The target is DNA topoisomerase IV subunit A from an unclassified Hydrogenophilales bacterium, possibly a single domain of it.

Target sequence: MAVEDGQIPLPPVPTTGDWVAVAASNGKALVFPIEEVKEGTGGKGVQLIKLDAGEKMTALTVFDGQTLMVEGAGKGKRSGRLKLSGENLARYRTHRAKKGSLLEKGMVASRLWKD

Starting nanobody binder, numbered sequentially along the chain: QVQLVESGGGLVQAGGSLRLSCAVSGRALDSLQVGWFRQAPGKEREFVAGINGLTNKTYVADSAKGRFTISRDNAKNSVYLQMDSLKPEDTALYYCAASDIVYYDDYSDPDLYDYWGQGTQVTVSS

The predicted pose of the binder on its target:
Amino acid sequence: MAVEDGQIPLPPVPTTGDWVAVAASNGKALVFPIEEVKEGTGGKGVQLIKLDAGEKMTALTVFDGQTLMVEGAGKGKRSGRLKLSGENLARYRTHRAKKGSLLEKGMVASRLWKD
Amino acid sequence: QVQLVESGGGLVQAGGSLRLSCAVSGRALDSLQVGWFRQAPGKEREFVAGINGLTNKTYVADSAKGRFTISRDNAKNSVYLQMDSLKPEDTALYYCAASDIVYYDDYSDPDLYDYWGQGTQVTVSS
């Protein structure tokens, strides 16, 4: 089977930032402390987000936990950007390999990055 | 929850000026797409001007280009529509609207905006 169940090989990541952000094709996203990615050993990927059958990860970044930029398709498949900070970001804080929460207005993210 | 309150409408003679204000609460302007729309009696709501909160880029409808200017004041979390050289055809109820998503193109579609104010009346007499 393809590795589309929220499990990917970890890229080399900067040690600054301290947080991981992940988004999925179901319109959900989550953020969690980078320390939680150490669970996957043996050369295989680490599960970052819990997905149901047919769902896949669509974006991943490391950031400082303060401001997260999101790009993706919103209403009517129109592309746009969402800036998450403060309480609007806090709703996505959880632990690695959880289902996450829906992005604003049904956005499906294709890109995440730190501000 | 984003909330919008318009002010500054009123009666003005043709050729005059008005400045509309939109006070925004619940989210910082640098995270929002904000637009002004208007609706005259018997007509559909139409786009007037918009501002991209991420870049400060502005857009003005052809009918208002050269006459209206949209701007913002981040300290007051407010968006303004400066309306100059007003015409009787500008008579309408003016609405401020916002979206959490800042779209790349086409700020003119009201369906892209999920937060709306109550509107402020602008009446331009001959």

All structures and binding outcomes here are computational predictions, not experimental measurements.

## Mutant 1: L29I/D100P

Within the binder, L29I/D100P increases predicted affinity. In CDR3, D100 lies near the like-charged target E104, whereas proline packs against it, plausibly relieving repulsion. CDR1 position 29 makes no stable contact with either side chain. Binder S31 gains packing on target K83, while binder D109 and D111 lose contacts with target R78 and K75, respectively. Both mutations enter the current lead.

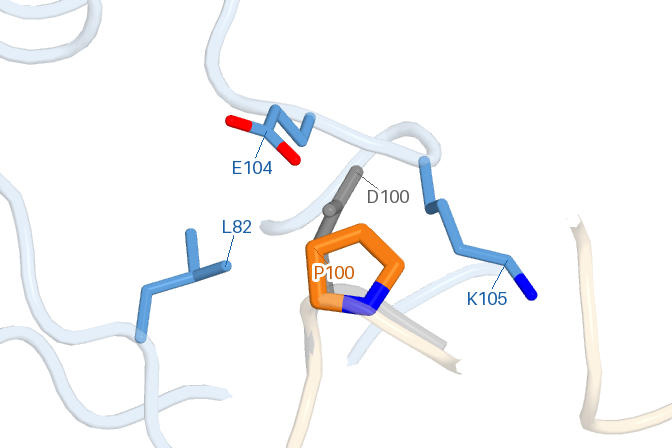
D100P beside target L82, E104 and K105, with the old side chain gray, the new one orange and target residues blue. Throughout, dashed lines are the polar contacts of just the one model drawn; the discussion ignores those that don't recur across predictions.

## Mutant 2: D106L/D111P/L112V

In D106L/D111P/L112V, modelled recognition of the target is poorer. Among these CDR3 mutations, L106 gains packing on target R78, the shorter V112 gives it up, and position 111 still only grazes target K105. The cost may lie elsewhere: binder Y104 loses its contacts with target E71 and its backbone hydrogen bond to target S79.

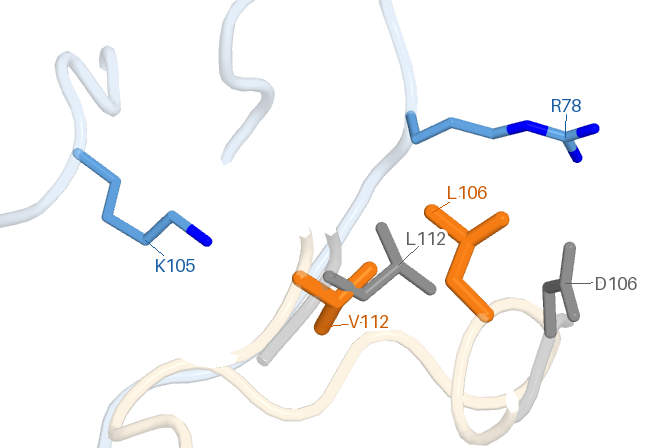
L112V and D106L with target R78 and K105.

## Mutant 3: P100D/I101L/Y107F

For this binder, P100D/I101L/Y107F is predicted to hinder binding severely. D100 returns a negative charge to the vicinity of target E104. L101 keeps the packing of isoleucine on target G80, L82, K105 and M107 and adds R81, while binder position 107 stays clear of the target. Renewed repulsion may contribute, but the contacts hardly explain so large a loss.

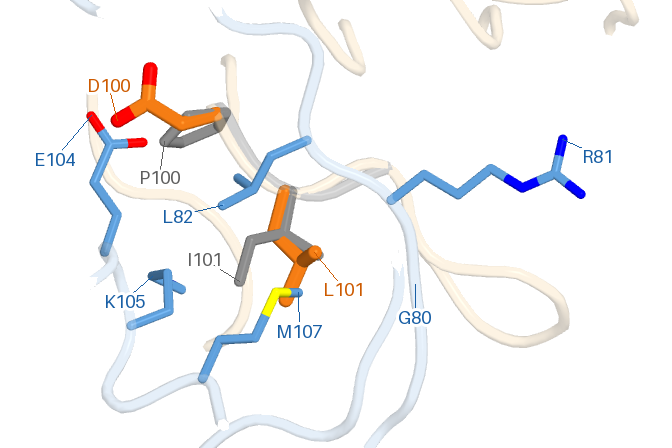
I101L and P100D with target G80, R81, L82, E104, K105 and M107.

## Mutant 4: I101T/Y104F

I101T/Y104F shows essentially no change in computed affinity, and the current lead stands. The smaller T101 packs only on target G80. F104 loses the tyrosine's hydrogen bonds to target E71 and R81, yet still packs on E71, S79, G80 and R81 and keeps the backbone bond to S79. The ring thus appears more important than its hydroxyl.

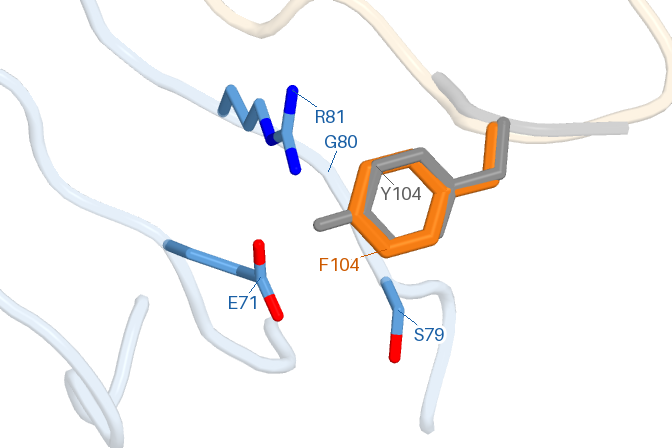
Y104F with target E71, S79, G80 and R81.

## Mutant 5: R27T/Y104L/D106Q

The R27T/Y104L/D106Q change sharply decreases predicted affinity. In CDR1, T27 hydrogen-bonds to target N88 but forfeits the arginine's salt bridge to target E104. L104 only brushes target S79 and R81, losing the ring's broad packing and the backbone bond. Q106 gains a hydrogen bond and packing with target R78, apparently too little to compensate.

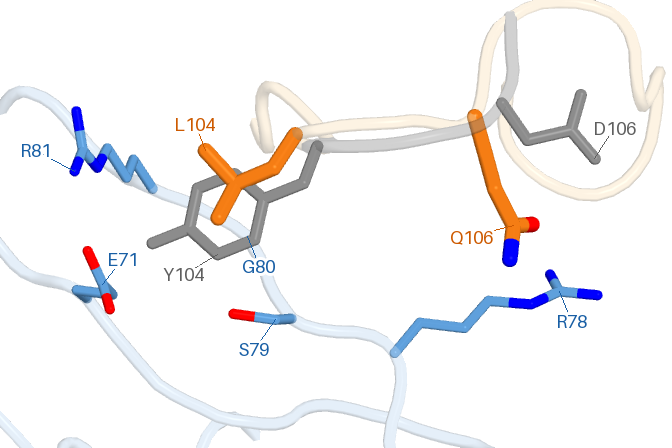
Y104L and D106Q with target E71, R78, S79, G80 and R81.

## Mutant 6: S31Q/V102F

With S31Q/V102F, predicted recognition is much poorer. Q31 still packs on target K83 and adds a hydrogen bond to target S85. F102 retains the backbone bond to target R81 and now packs on it, while L54 in binder CDR2 loses its own R81 contact. The larger side chains may crowd this area, though the contacts give no clear explanation.

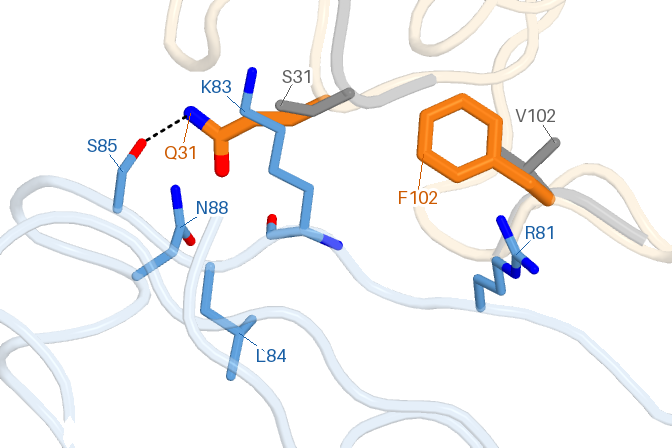
V102F and S31Q with target R81, K83, L84, S85 and N88.

## Mutant 7: R27E/Y103F/D106A

R27E/Y103F/D106A is expected to hinder binding greatly, and no reliable complex emerges. In the current lead, R27 pairs with target E104, so a glutamate here could turn attraction into repulsion. The other mutations remove polar groups from Y103, which packs on target R78, and D106, which grazes it.

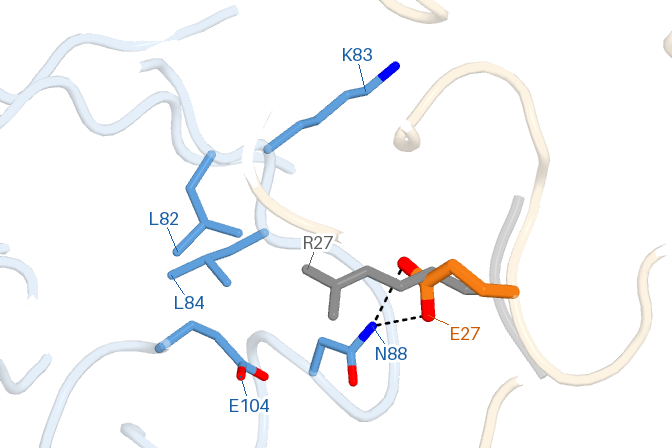
R27E with target L82, K83, L84, N88 and E104.

## Mutant 8: R27H/Y103W/D106S

For R27H/Y103W/D106S, the prediction is a large loss in affinity. W103 extends its packing from target R78 to G74, S79 and K105, and S106 packs on R78. However, H27 loses the salt bridge to target E104, the bridge between binder D30 and target K83 disappears, and binder D114 approaches the like-charged E104. These electrostatic costs may outweigh the added packing.

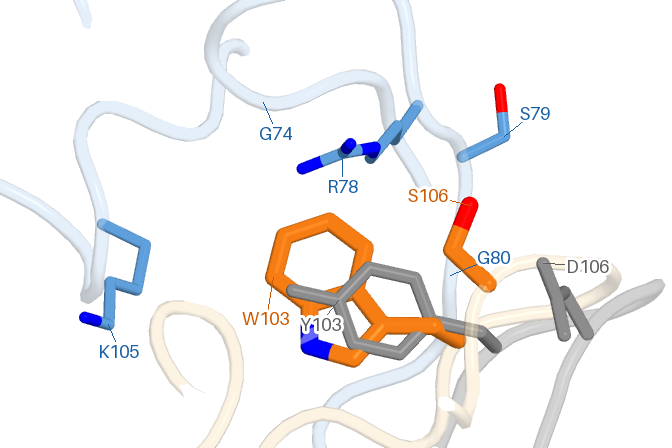
Y103W and D106S with target G74, R78, S79, G80 and K105.

## Mutant 9: N56G/D106G/D114A

The N56G/D106G/D114A change increases modelled affinity. CDR2 position 56 remains out of stable contact, and position 106 still only grazes target R78. A114 packs on target K105 but gives up the aspartate's salt bridge. Meanwhile, binder Y103 gains packing on target G74, and both Y103 and binder D111 hydrogen-bond to target K75. Smaller side chains may let CDR3 settle against this segment. All three mutations join the current lead.

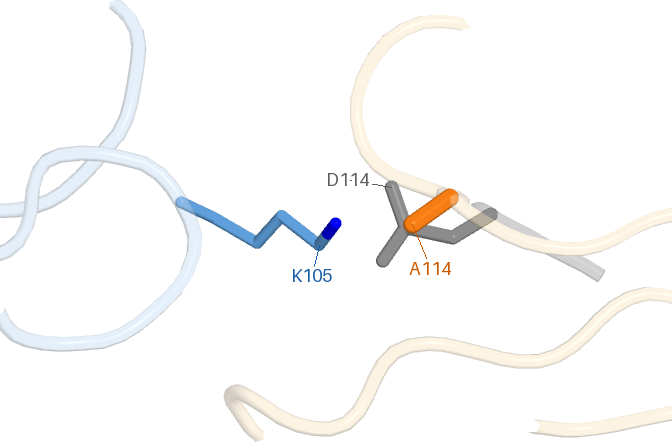
D114A with target K105.

## Mutant 10: S31H/I101E

In S31H/I101E, computed recognition is far poorer, and the binder cannot be placed with confidence. I101 packs on target G80, K105 and M107 in the current lead, and a carboxylate is probably costly in that partly nonpolar site. Histidine also adds bulk where S31 meets target K83.

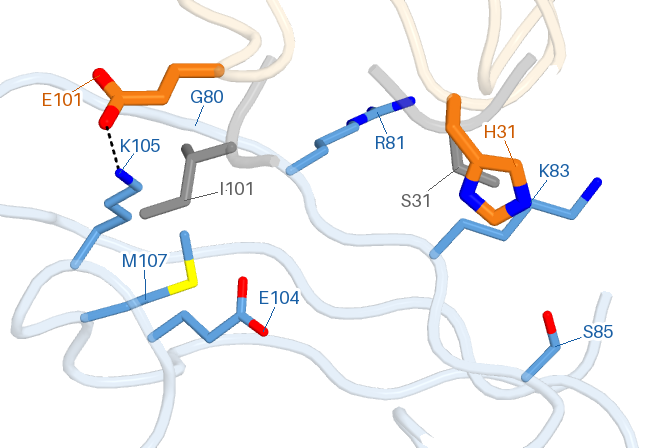
I101E and S31H with target G80, R81, K83, S85, E104, K105 and M107.

## Mutant 11: Y104H/D105Q

Y104H/D105Q is predicted to hinder binding strongly, leaving no dependable model of the complex. Binder D105 has only marginal contact with target R78, whereas Y104 lies across target E71 and S79 to R81. The smaller, more polar histidine ring may not reproduce the packing shared by tyrosine and phenylalanine, although the lost charge at 105 could also matter.

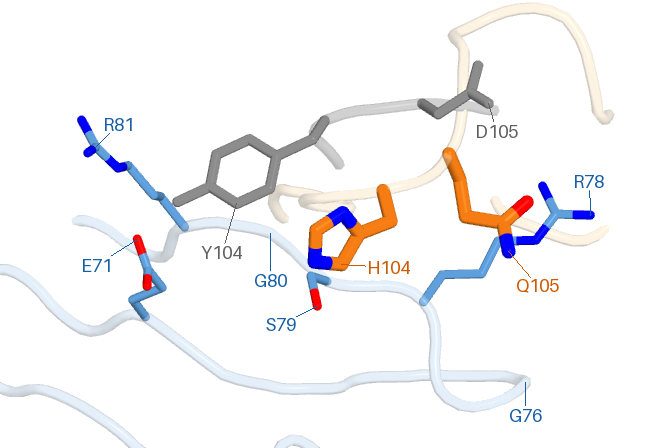
Y104H and D105Q laid onto the current lead's pose, with target E71, G76, R78, S79, G80 and R81.

## Mutant 12: I29F/I101R/G106D

I29F/I101R/G106D gives a large loss in predicted affinity, with the binding orientation unresolved. Arginine brings length and positive charge to the site where I101 packs on target K105 and M107, a likely mismatch. I29 has no stable target contact and G106 only a slight one with target R78, so the effects of replacing them are harder to read.

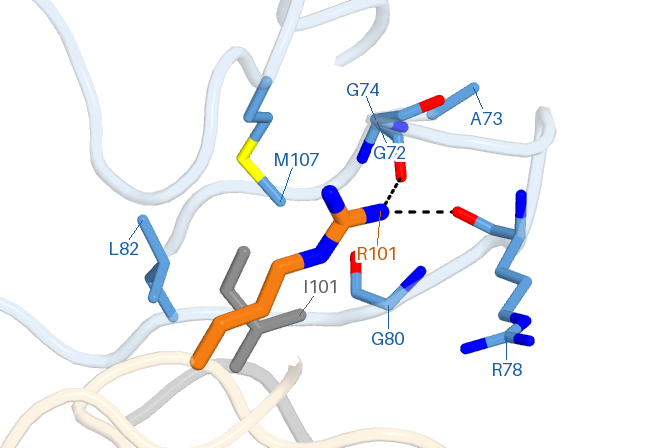
I101R with target G72, A73, G74, R78, G80, L82 and M107.

## Mutant 13: I101L/D105N

The I101L/D105N change markedly decreases predicted affinity, and no trustworthy pose results. Both mutations are conservative: leucine moves the branch point of the side chain packed on target G80, K105 and M107, and asparagine removes a charge at the edge of target R78. Since threonine is tolerated at 101 in mutant 4, the site may prefer β-branching.

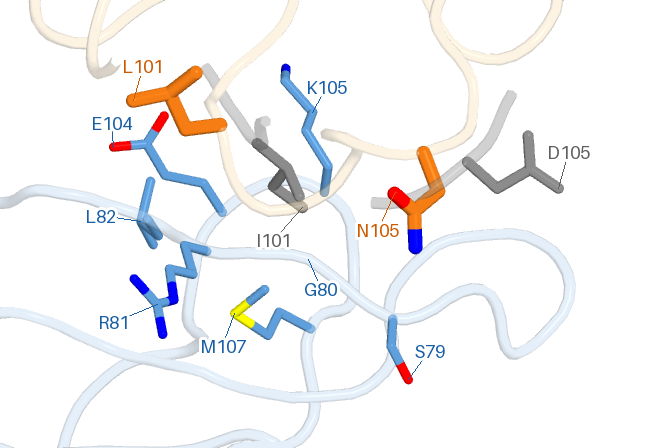
I101L and D105N laid onto the current lead's pose, with target S79, G80, R81, L82, E104, K105 and M107.

## Mutant 14: I101L/Y104M/L112G

In I101L/Y104M/L112G, modelled recognition is much poorer. L101 adds contacts with target R81 and L82, but M104 merely brushes target S79, and G112 loses the leucine's packing on target K75 and R78. Binder Y103 and D111 also lose their hydrogen bonds to K75. Removing the ring and the leucine probably loosens CDR3 along much of its length.

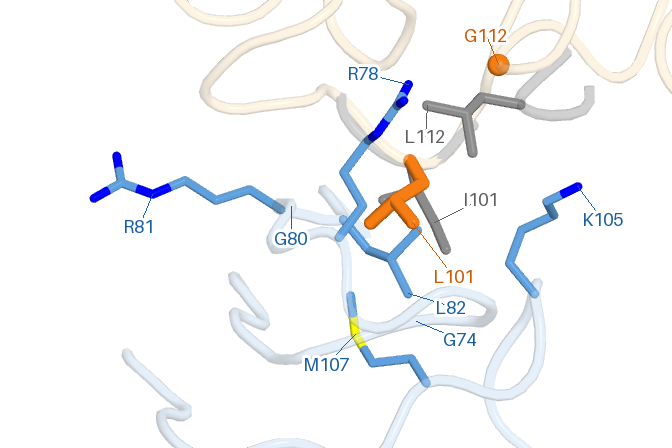
I101L and L112G with target G74, R78, G80, R81, L82, K105 and M107.

## Mutant 15: S99D/Y107L/D109I

For this binder, S99D/Y107L/D109I is predicted to help binding. In CDR3, S99 has no stable contact, whereas D99 forms a salt bridge with target K105, which lost an acidic partner with D114A. I109 gives up a salt bridge to target R78 and only grazes it, and L107, like the tyrosine, stays off the target. The new ion pair is a plausible source of the gain, though it is not isolated. All three mutations pass into the current lead.

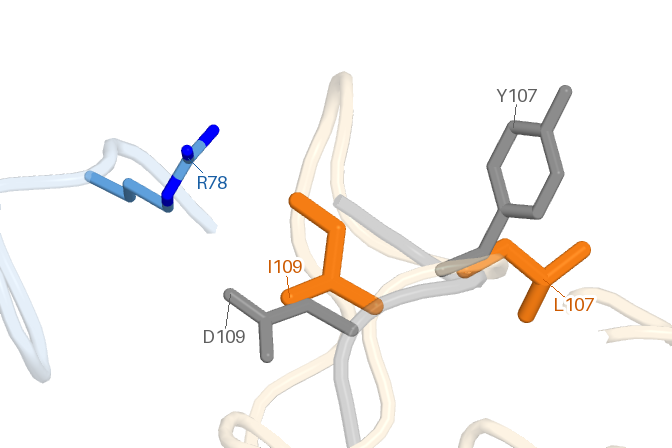
D109I and Y107L with target R78.

## Mutant 16: P100M/I109Y/L112E

For P100M/I109Y/L112E, the computed result is a large loss in affinity. M100 still packs on target E104, Y109 gains packing on target R78, and E112 forms a salt bridge with R78. However, E112 loses the leucine's packing on target K75 and its backbone bond to target K105. Binder Y103 parts from target G74 and K75, and binder R27 loses its bridge to E104. Losing the rigid proline or the leucine may shift the loop.

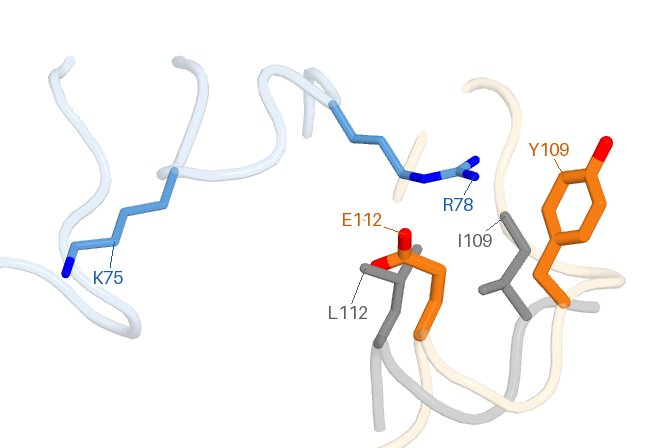
L112E and I109Y with target K75 and R78.

## Mutant 17: S31R/P100R

The S31R/P100R change greatly decreases predicted affinity, and no convincing complex forms. R31 would put a long, positive side chain where serine packs on target K83. R100 could in principle pair with target E104, but it would also lie near target K105, and it sacrifices the proline's backbone constraint.

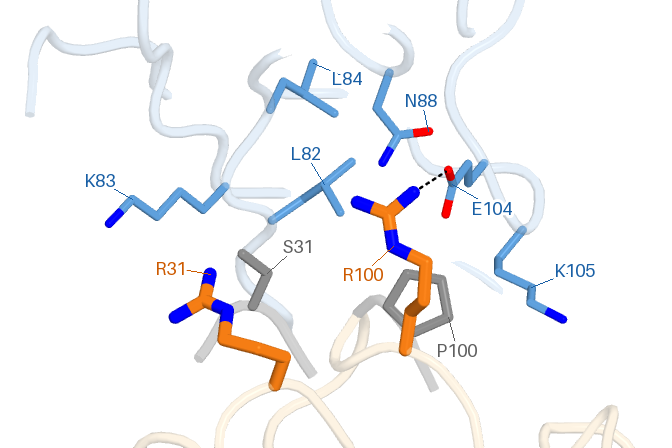
P100R and S31R with target L82, K83, L84, N88, E104 and K105.

## The resulting design and the target's preferences

The best design is mutant 15, which carries L29I/N56G/S99D/D100P/D106G/Y107L/D109I/D114A. Its predicted binding is far better than that of the starting nanobody, and its interface is modelled with confidence.

Final sequence: QVQLVESGGGLVQAGGSLRLSCAVSGRAIDSLQVGWFRQAPGKEREFVAGINGLTGKTYVADSAKGRFTISRDNAKNSVYLQMDSLKPEDTALYYCAADPIVYYDGLSIPDLYAYWGQGTQVTVSS

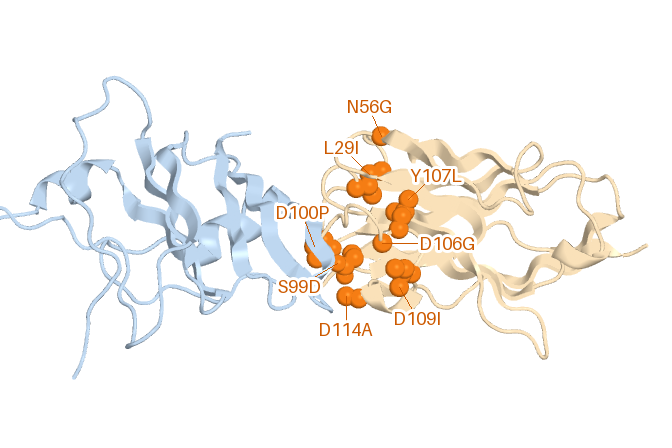
The final complex, with the target pale blue, the binder pale orange and side chains that differ from the start as orange spheres.

The predictions favor a CDR3 that pairs with the target's strand through backbone hydrogen bonds, from binder V102 to target R81 and from binder Y104 to target S79. Position 104 appears to need a tyrosine or phenylalanine ring, and position 101 an uncharged, β-branched residue against target G80. Binder Y103 and L112 hold target K75 and R78, while L54 covers target M69, R81 and K83. The favored charge pairs are binder R27 with target E104 and binder D99 with target K105, alongside proline at 100 and a small residue at 31.

The same predictions argue against acidic residues facing target E104, bulk at binder position 31, leucine or charge at 101, and leucine, methionine or histidine at 104. Extra contact with target R78 from binder positions 106 or 109 accompanies no predicted gain. Because every mutant combines several mutations, these preferences remain inferences about the individual positions.